# Fitting a minibinder to Listeria precorrin-2 dehydrogenase

A loop phenylalanine stands out in this site on Listeria precorrin-2 dehydrogenase, an aromatic ring in a patch made largely of aliphatic and charged side chains. The design facing it is a 94-residue minibinder.

Target sequence: MKYPIMLDITGKRVVIIGGGNVALRKIKGLIDTGADILVVAPHILPEIKAFDVRIKEEAYRTEHLEGAFMLFICTNNPEVNQMVLRDSKPDQLVNDTTEQANSHFFNMATVMKNDLLVGISTVGGNPGYAKKVKREIGQLVENIATEEIKNRNK

Starting binder: SDDDDDHVAYVAETKDKKVKIVMIIEDDPDEDEIDLEPYVFDYKGGKRNAPLEYYIISVPKSEKKNAEKIFKKVVKILEKKYGKKFKVKILKSN

In silico complex, binder last:
């Protein structure tokens, strides 16, 4: 059973090895954390370049991992994925999106409204179910926020 | 499958770089396809030029032909909200 936590990664270096849709999803979740995000891949989606992240549009090299607190491995090249994992150090947190058994941590679906954050994990790896639960919890959170505004204005 | 390599993002930013809009097109966007609530950036260290407020808008691929129209409407709404002009940029795959 995984242990859910909240990490403060403000100012920490986060390195994403990969430039496709998986990398894009990670960036959407990271952009408001204050992390120093570096994306490395030979080809990087324009959607990724729209964000204020550092870009190295080149092949992976071991030096790209220097100073990283947290790593995401999300390429479609198994050889690169294995090299990144091999090059990682014990004090670096690794999320290997291509092989779950190699990961130290996993992302949860989130719902955020005002100062409330709700993390959602369905454990079974069913994205459709997780998306449905996220939608219904999102509506509940919206309803709670609306009631708080009404009560404060009373 | 033959147009999956056609990637585009729509970007708009105020001159003072305090407010930024990123609109992307994706297969399975989050439930709130157009969300005009900003991600408020409570910065305590790191980069000085990052915007304080981000608007991230995901549009499903089924609305791709309307994407530019949707983006222009969003920009107009937010220009009214902030009383500021946005500089628009479109990013495409090469």
């Amino acid at each position: 059973m995984k242990y859910p936590i909240m990490l403060d990664i403000t100012g920490k270096r986060v390195v994403i090895i990969g430039g496709g849709n998986v990398a894009l999803r990670k960036i959407k979740g990271l952009i408001d954390t204050g992390a120093d995000i570096l994306v490395v891949a030979p080809h990087i989606l324009p959607e990724i370049k729209a964000f204020d992240v550092r870009i190295k549009e080149e092949a992976y090299r071991t030096e790209h991992l220097e100073g990283a607190f947290m790593l995401f491995i999300c390429t479609n090249n198994p050889e690169v994925n294995q090299m990144v994992l091999r090059d990682s150090k014990p004090d670096q947190l690794v999320n290997d999106t291509t092989e779950q058994a190699n990961s130290h941590f996993f992302n949860m679906a989130t719902v955020m409204k005002n100062d409330l954050l709700v993390g959602i994990s369905t454990v079974g790896g069913n994205p459709g179910y997780a998306k449905k639960v996220k939608r219904e919890i999102g509506q509940l959170v919206e309803n709670i926020a609306t009631e708080e505004i009404k009560n404060r204005n009373k | 499958s033959d147009d999956d390599d056609d990637h585009v993002a729509y970007v708009a930013e105020t001159k003072d770089k305090k407010v930024k809009i990123v609109m992307i097109i994706e297969d399975d966007p989050d439930e709130d396809e157009i969300d005009l609530e900003p991600y408020v950036f409570d910065y305590k260290g790191g980069k000085r030029n990052a915007p304080l407020e981000y608007y991230i808008i995901s549009v499903p691929k089924s609305e791709k032909k309307n994407a530019e129209k949707i983006f222009k409407k969003v920009v107009k709404i937010l220009e009214k909200k902030y009383g500021k002009k946005f500089k628009v940029k479109i990013l495409k795959s090469n």

Every structure described here, and every gain or loss in binding, is a computational estimate rather than a measurement. Each variant is built on and compared with the best design so far, called the parent sequence.

## 1. H7R, D42T and Y54K

What happens when the binder takes H7R, D42T and Y54K together?

The combination is predicted to be advantageous and becomes the parent sequence. The binder's loop residue H7 lies against target L45, P46 and E47, hydrogen-bonding to the last. The longer, positive arginine keeps L45, forms a salt bridge with E47 and hydrogen-bonds to target N21.

On the fourth strand, Y54K gives up target I31, F51 and D52, while position 42 stays off the interface. The binder also shifts, so no single replacement can take the credit.

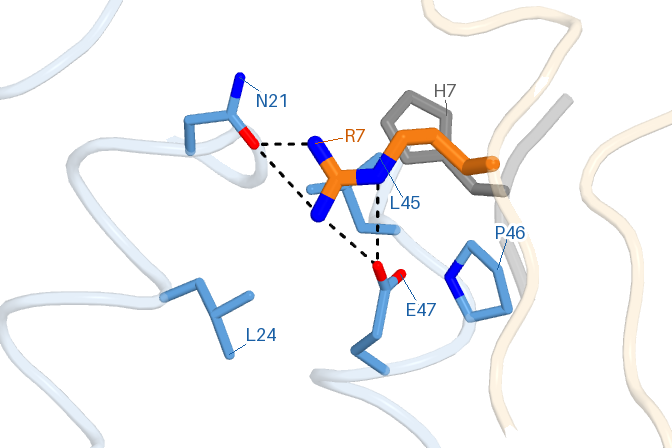
H7R beside target N21, L24, L45, P46 and E47, with the old side chain gray, the new one orange and target residues blue. The close-ups each come from a single predicted structure, whose polar contacts are dashed; the description keeps to bonds found in a majority of the models.

## 2. P51H

How does P51H, in a binder loop, affect the design?

Computed binding goes down sharply, and the parent sequence stays. The proline only grazes target D32, and histidine finds no lasting partner. The binder moves, parting its I24 from target F51 and its E37 from target K28. Proline's rigidity may help shape this loop.

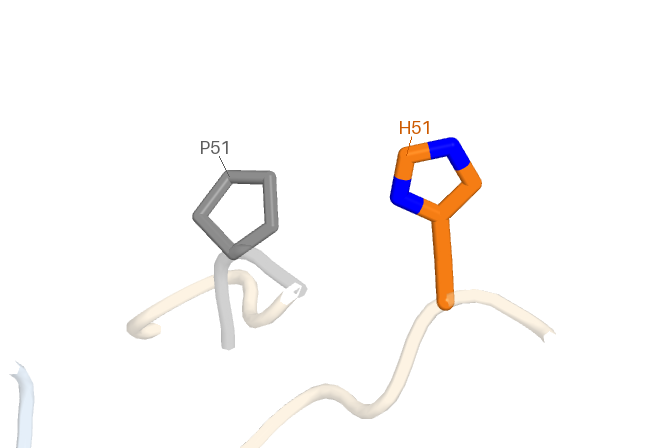
P51H, with the old binder laid onto the new pose.

## 3. R7F

What does R7F do in the loop facing target E47?

It is expected to reduce affinity and is not kept. Phenylalanine still rests on target L45, but its uncharged ring can replace neither the salt bridge to E47 nor the hydrogen bond to N21. Those losses probably explain the decline.

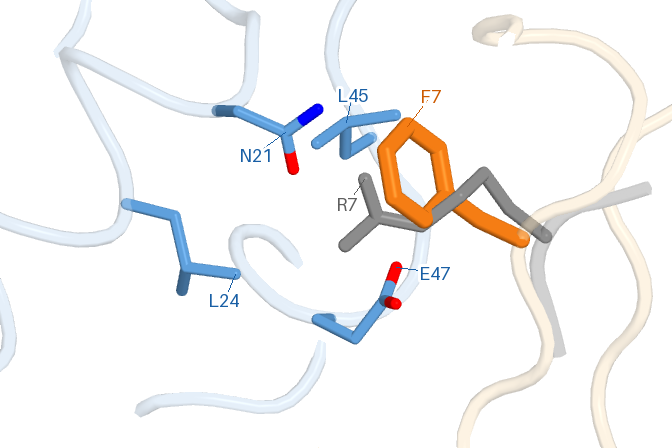
R7F with target N21, L24, L45 and E47.

## 4. R7Y, I24L and L52A

How do R7Y, I24L and L52A fare as a group?

The variant underperforms in silico and is set aside. Tyrosine leans on target N21 and L24, without arginine's salt bridge. On the binder's second strand, the new leucine trades target E47 for K28. In a loop, the small alanine holds target I31 but lets go of D32. The cost of each replacement cannot be separated here.

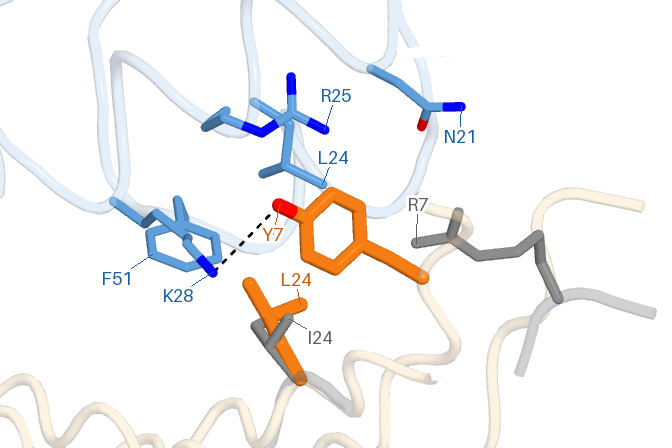
R7Y and I24L with target N21, L24, R25, K28 and F51, the old binder laid onto the new pose.

## 5. Y82F

What follows when Y82F removes a hydroxyl from the binder's helix?

The replacement is predicted to be severely damaging, so tyrosine stays. Neither ring makes steady contact with the target, yet the binder shifts, its V22 leaving target F51 and its I24 leaving target L24. Contacts at position 82 do not explain this.

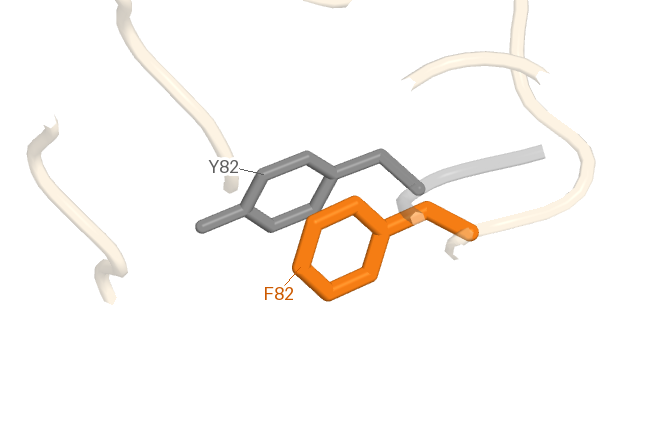
Close-up of Y82F.

## 6. A50F

What is the effect of enlarging a binder loop residue with A50F?

It is expected to enhance affinity and joins the parent sequence. Alanine hardly reaches target D32, whereas phenylalanine lies across both D32 and G34. Glycine has no side chain, so it plausibly leaves room for a flat ring against the backbone. Binder R48 also gains contact with target D52.

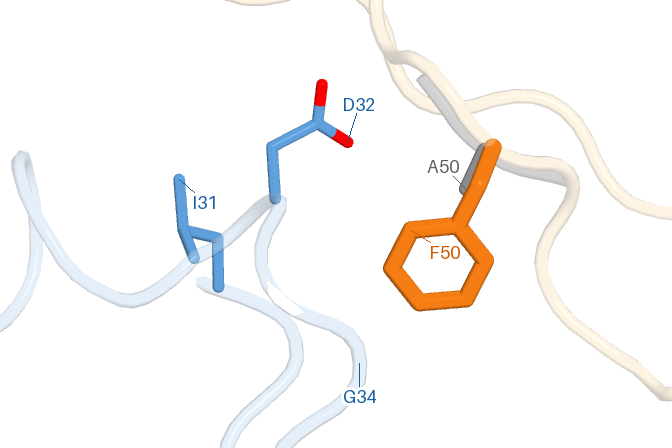
A50F with target I31, D32 and G34.

## 7. K89R

How does the design respond to K89R on its fifth strand?

Computed binding goes down steeply, and lysine is retained. Both side chains are positive, and neither engages the target steadily. The binder nevertheless moves, breaking the salt bridges from its E31 to target K131 and its E37 to target K28. The contacts offer no cause for the movement.

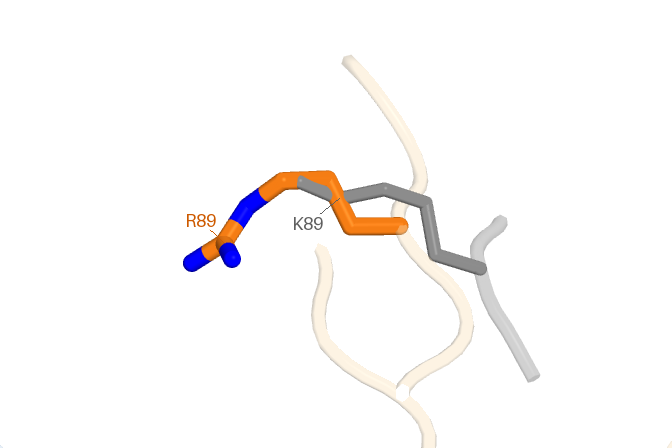
Close-up of K89R.

## 8. A9N

What comes of A9N on the binder's first strand?

It is predicted to be highly damaging and is dropped. Alanine sits against target P46 and E47, while asparagine makes no stable contact and the binder adopts a different pose. A larger, polar side chain may not fit where the strand meets this target helix.

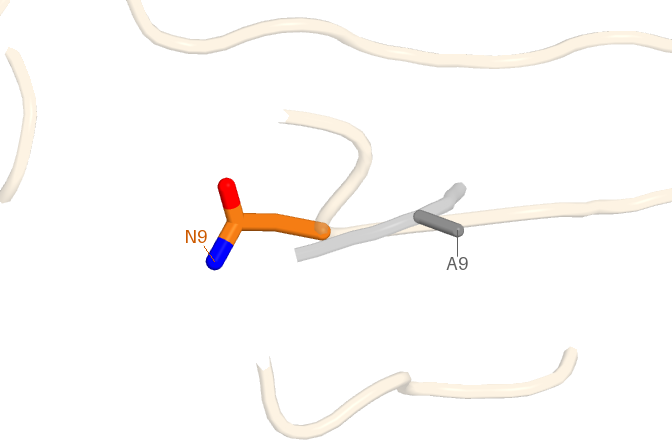
A9N, with the old binder superimposed on the new pose.

## 9. D28H, Y39E and Y43L

What do D28H, Y39E and Y43L do together?

The variant underperforms badly in silico, leaving the parent sequence unchanged. Beforehand, binder D28 pairs with target K131, Y39 rests on target K28 and F51, and Y43 hydrogen-bonds to target D52. Afterward, the binder cannot be placed reliably. Lost charge pairing, aromatic packing or hydrogen bonding could each contribute.

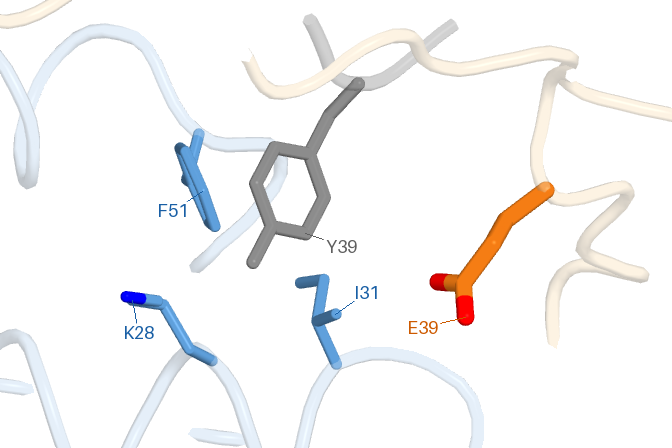
Y39E with target K28, I31 and F51, the variant laid onto the earlier design's pose.

## 10. R7Y

How does R7Y behave on its own?

It is expected to reduce affinity, so arginine remains. Tyrosine preserves a hydrogen bond to target N21 and contact with L45 and E47, but cannot form the salt bridge. This suggests that the positive charge facing E47 matters in its own right.

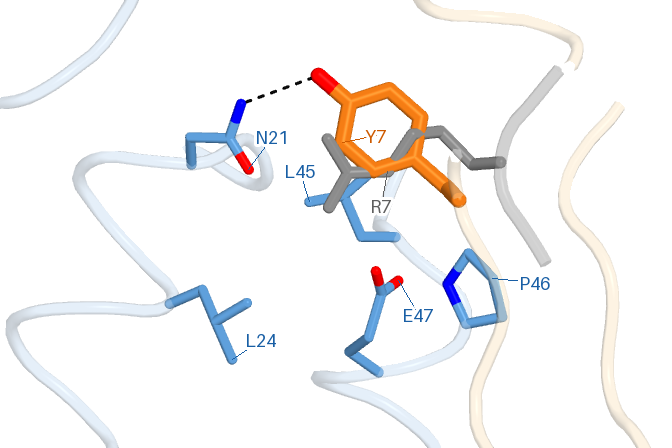
R7Y with target N21, L24, L45, P46 and E47.

## 11. R7M

What about R7M, which brings a flexible, uncharged side chain?

Computed binding goes down a long way, and the variant is discarded. Methionine settles against target N21 and L24, abandoning L45, P46 and E47. Salt bridges form elsewhere with target R25 and R135, but those from binder E31 to target K131 and binder R48 to target D32 disappear. Flexibility apparently cannot substitute for arginine's charged tip.

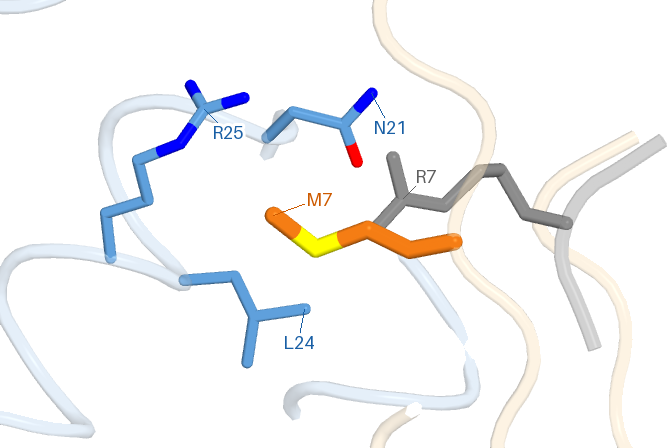
R7M with target N21, L24 and R25, the old binder laid onto the new pose.

## 12. Y39D, Y43K and R48H

Where do Y39D, Y43K and R48H leave the design?

The set is predicted to be strongly damaging and is not carried forward. Position 39 loses its packing against target K28 and F51 and puts a negative charge near target D32, where repulsion is likely. Y43K forfeits the hydrogen bond to target D52. R48H loses the salt bridge to target D32 and the hydrogen bond to the backbone of I31. The pose shifts too, and no one replacement can be blamed.

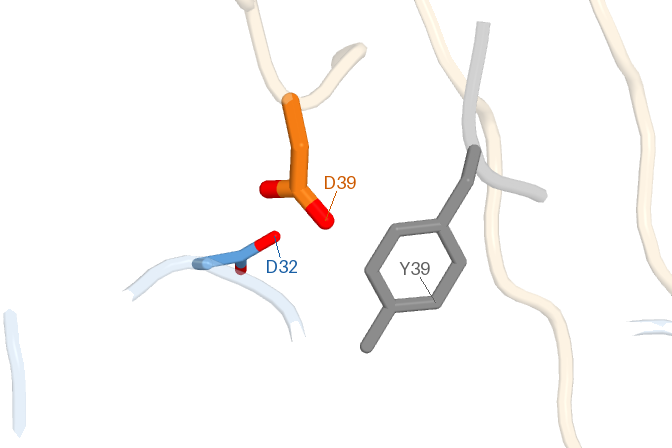
Y39D with target D32, the old binder superimposed on the new pose.

## 13. L52H

What does the loop replacement L52H change?

It is expected to reduce affinity greatly, so leucine stays. Binder L52 nestles against target I31 and D32, and its backbone hydrogen-bonds to D32. The more polar histidine keeps none of this, and the binder moves. Leucine's nonpolar contact may hold the loop where that backbone bond can form.

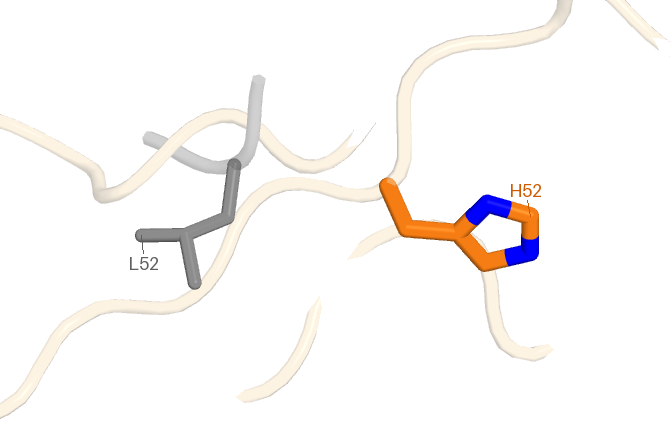
L52H, with the old binder laid onto the new pose.

## 14. R7H, V8K and F50K

What results from combining R7H, V8K and F50K?

The variant underperforms by a wide margin in silico and is not adopted. It removes the arginine that pairs with target E47 and the ring covering target D32 and G34, along with a valine that only brushes target P46 and E47. No dependable pose emerges, so the new contacts are unknown.

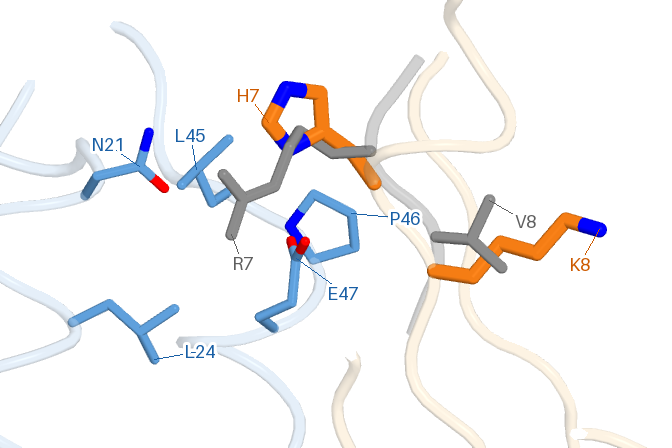
R7H and V8K with target N21, L24, L45, P46 and E47.

## 15. V8K

What does V8K do alone?

Computed binding goes up, and the replacement is kept. Like valine, this first-strand lysine only skims target P46 and E47. Elsewhere, binder L91 gains contact with target A50, and binder R48 loses it with target D52. Longer-range attraction to E47 is possible, but the contacts give no clear explanation. The result suggests that the trouble in variant 14 comes from R7H, F50K or the combination.

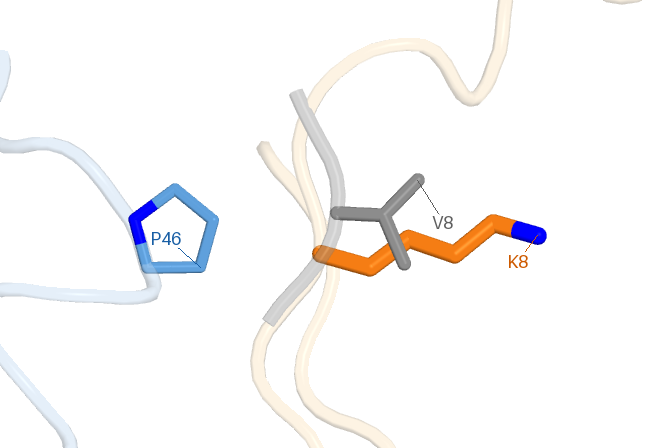
V8K with target P46.

## What does this target want from a binder?

The best design overall is variant 15, which carries H7R, V8K, D42T, A50F and Y54K and far outperforms the starting binder in silico.

Final binder: SDDDDDRKAYVAETKDKKVKIVMIIEDDPDEDEIDLEPYVFTYKGGKRNFPLEKYIISVPKSEKKNAEKIFKKVVKILEKKYGKKFKVKILKSN

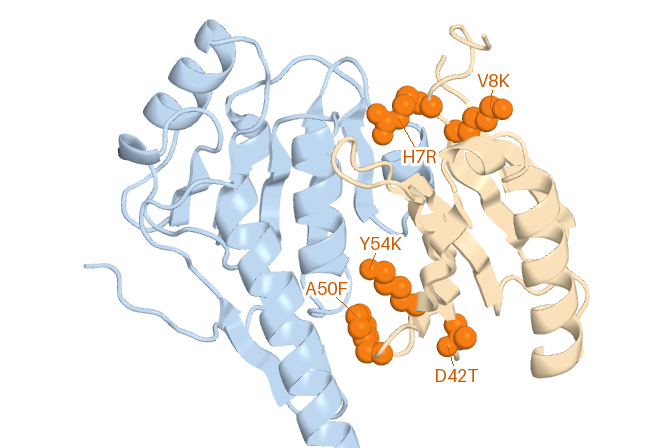
The whole final complex, with the target pale blue, the binder pale orange and side chains that differ from the start as orange spheres.

The predictions favor a nonpolar strand surface around target F51, supplied here by binder V22, I24, Y39 and F41. Charged and polar contacts accompany it: binder E26 and E37 pair with target K28, binder D28 and E31 with target K131, and binder Y43 hydrogen-bonds to target D52. These roles come from the modelled structure, since none of these positions is varied alone.

Near target E47, the predictions favor arginine at binder position 7, lysine at 8 and a small alanine at 9. Along the target stretch from I31 to G34, they favor a binder loop with an aromatic ring at 50, proline at 51 and nonpolar leucine at 52, with R48 pairing with target D32.

They argue against uncharged replacements at binder position 7, asparagine at 9, histidine at 51 or 52 and, less certainly, an acidic residue at 39. They also favor leaving binder Y82 and K89 alone, since even conservative replacements at these sites away from the interface disturb the computed pose.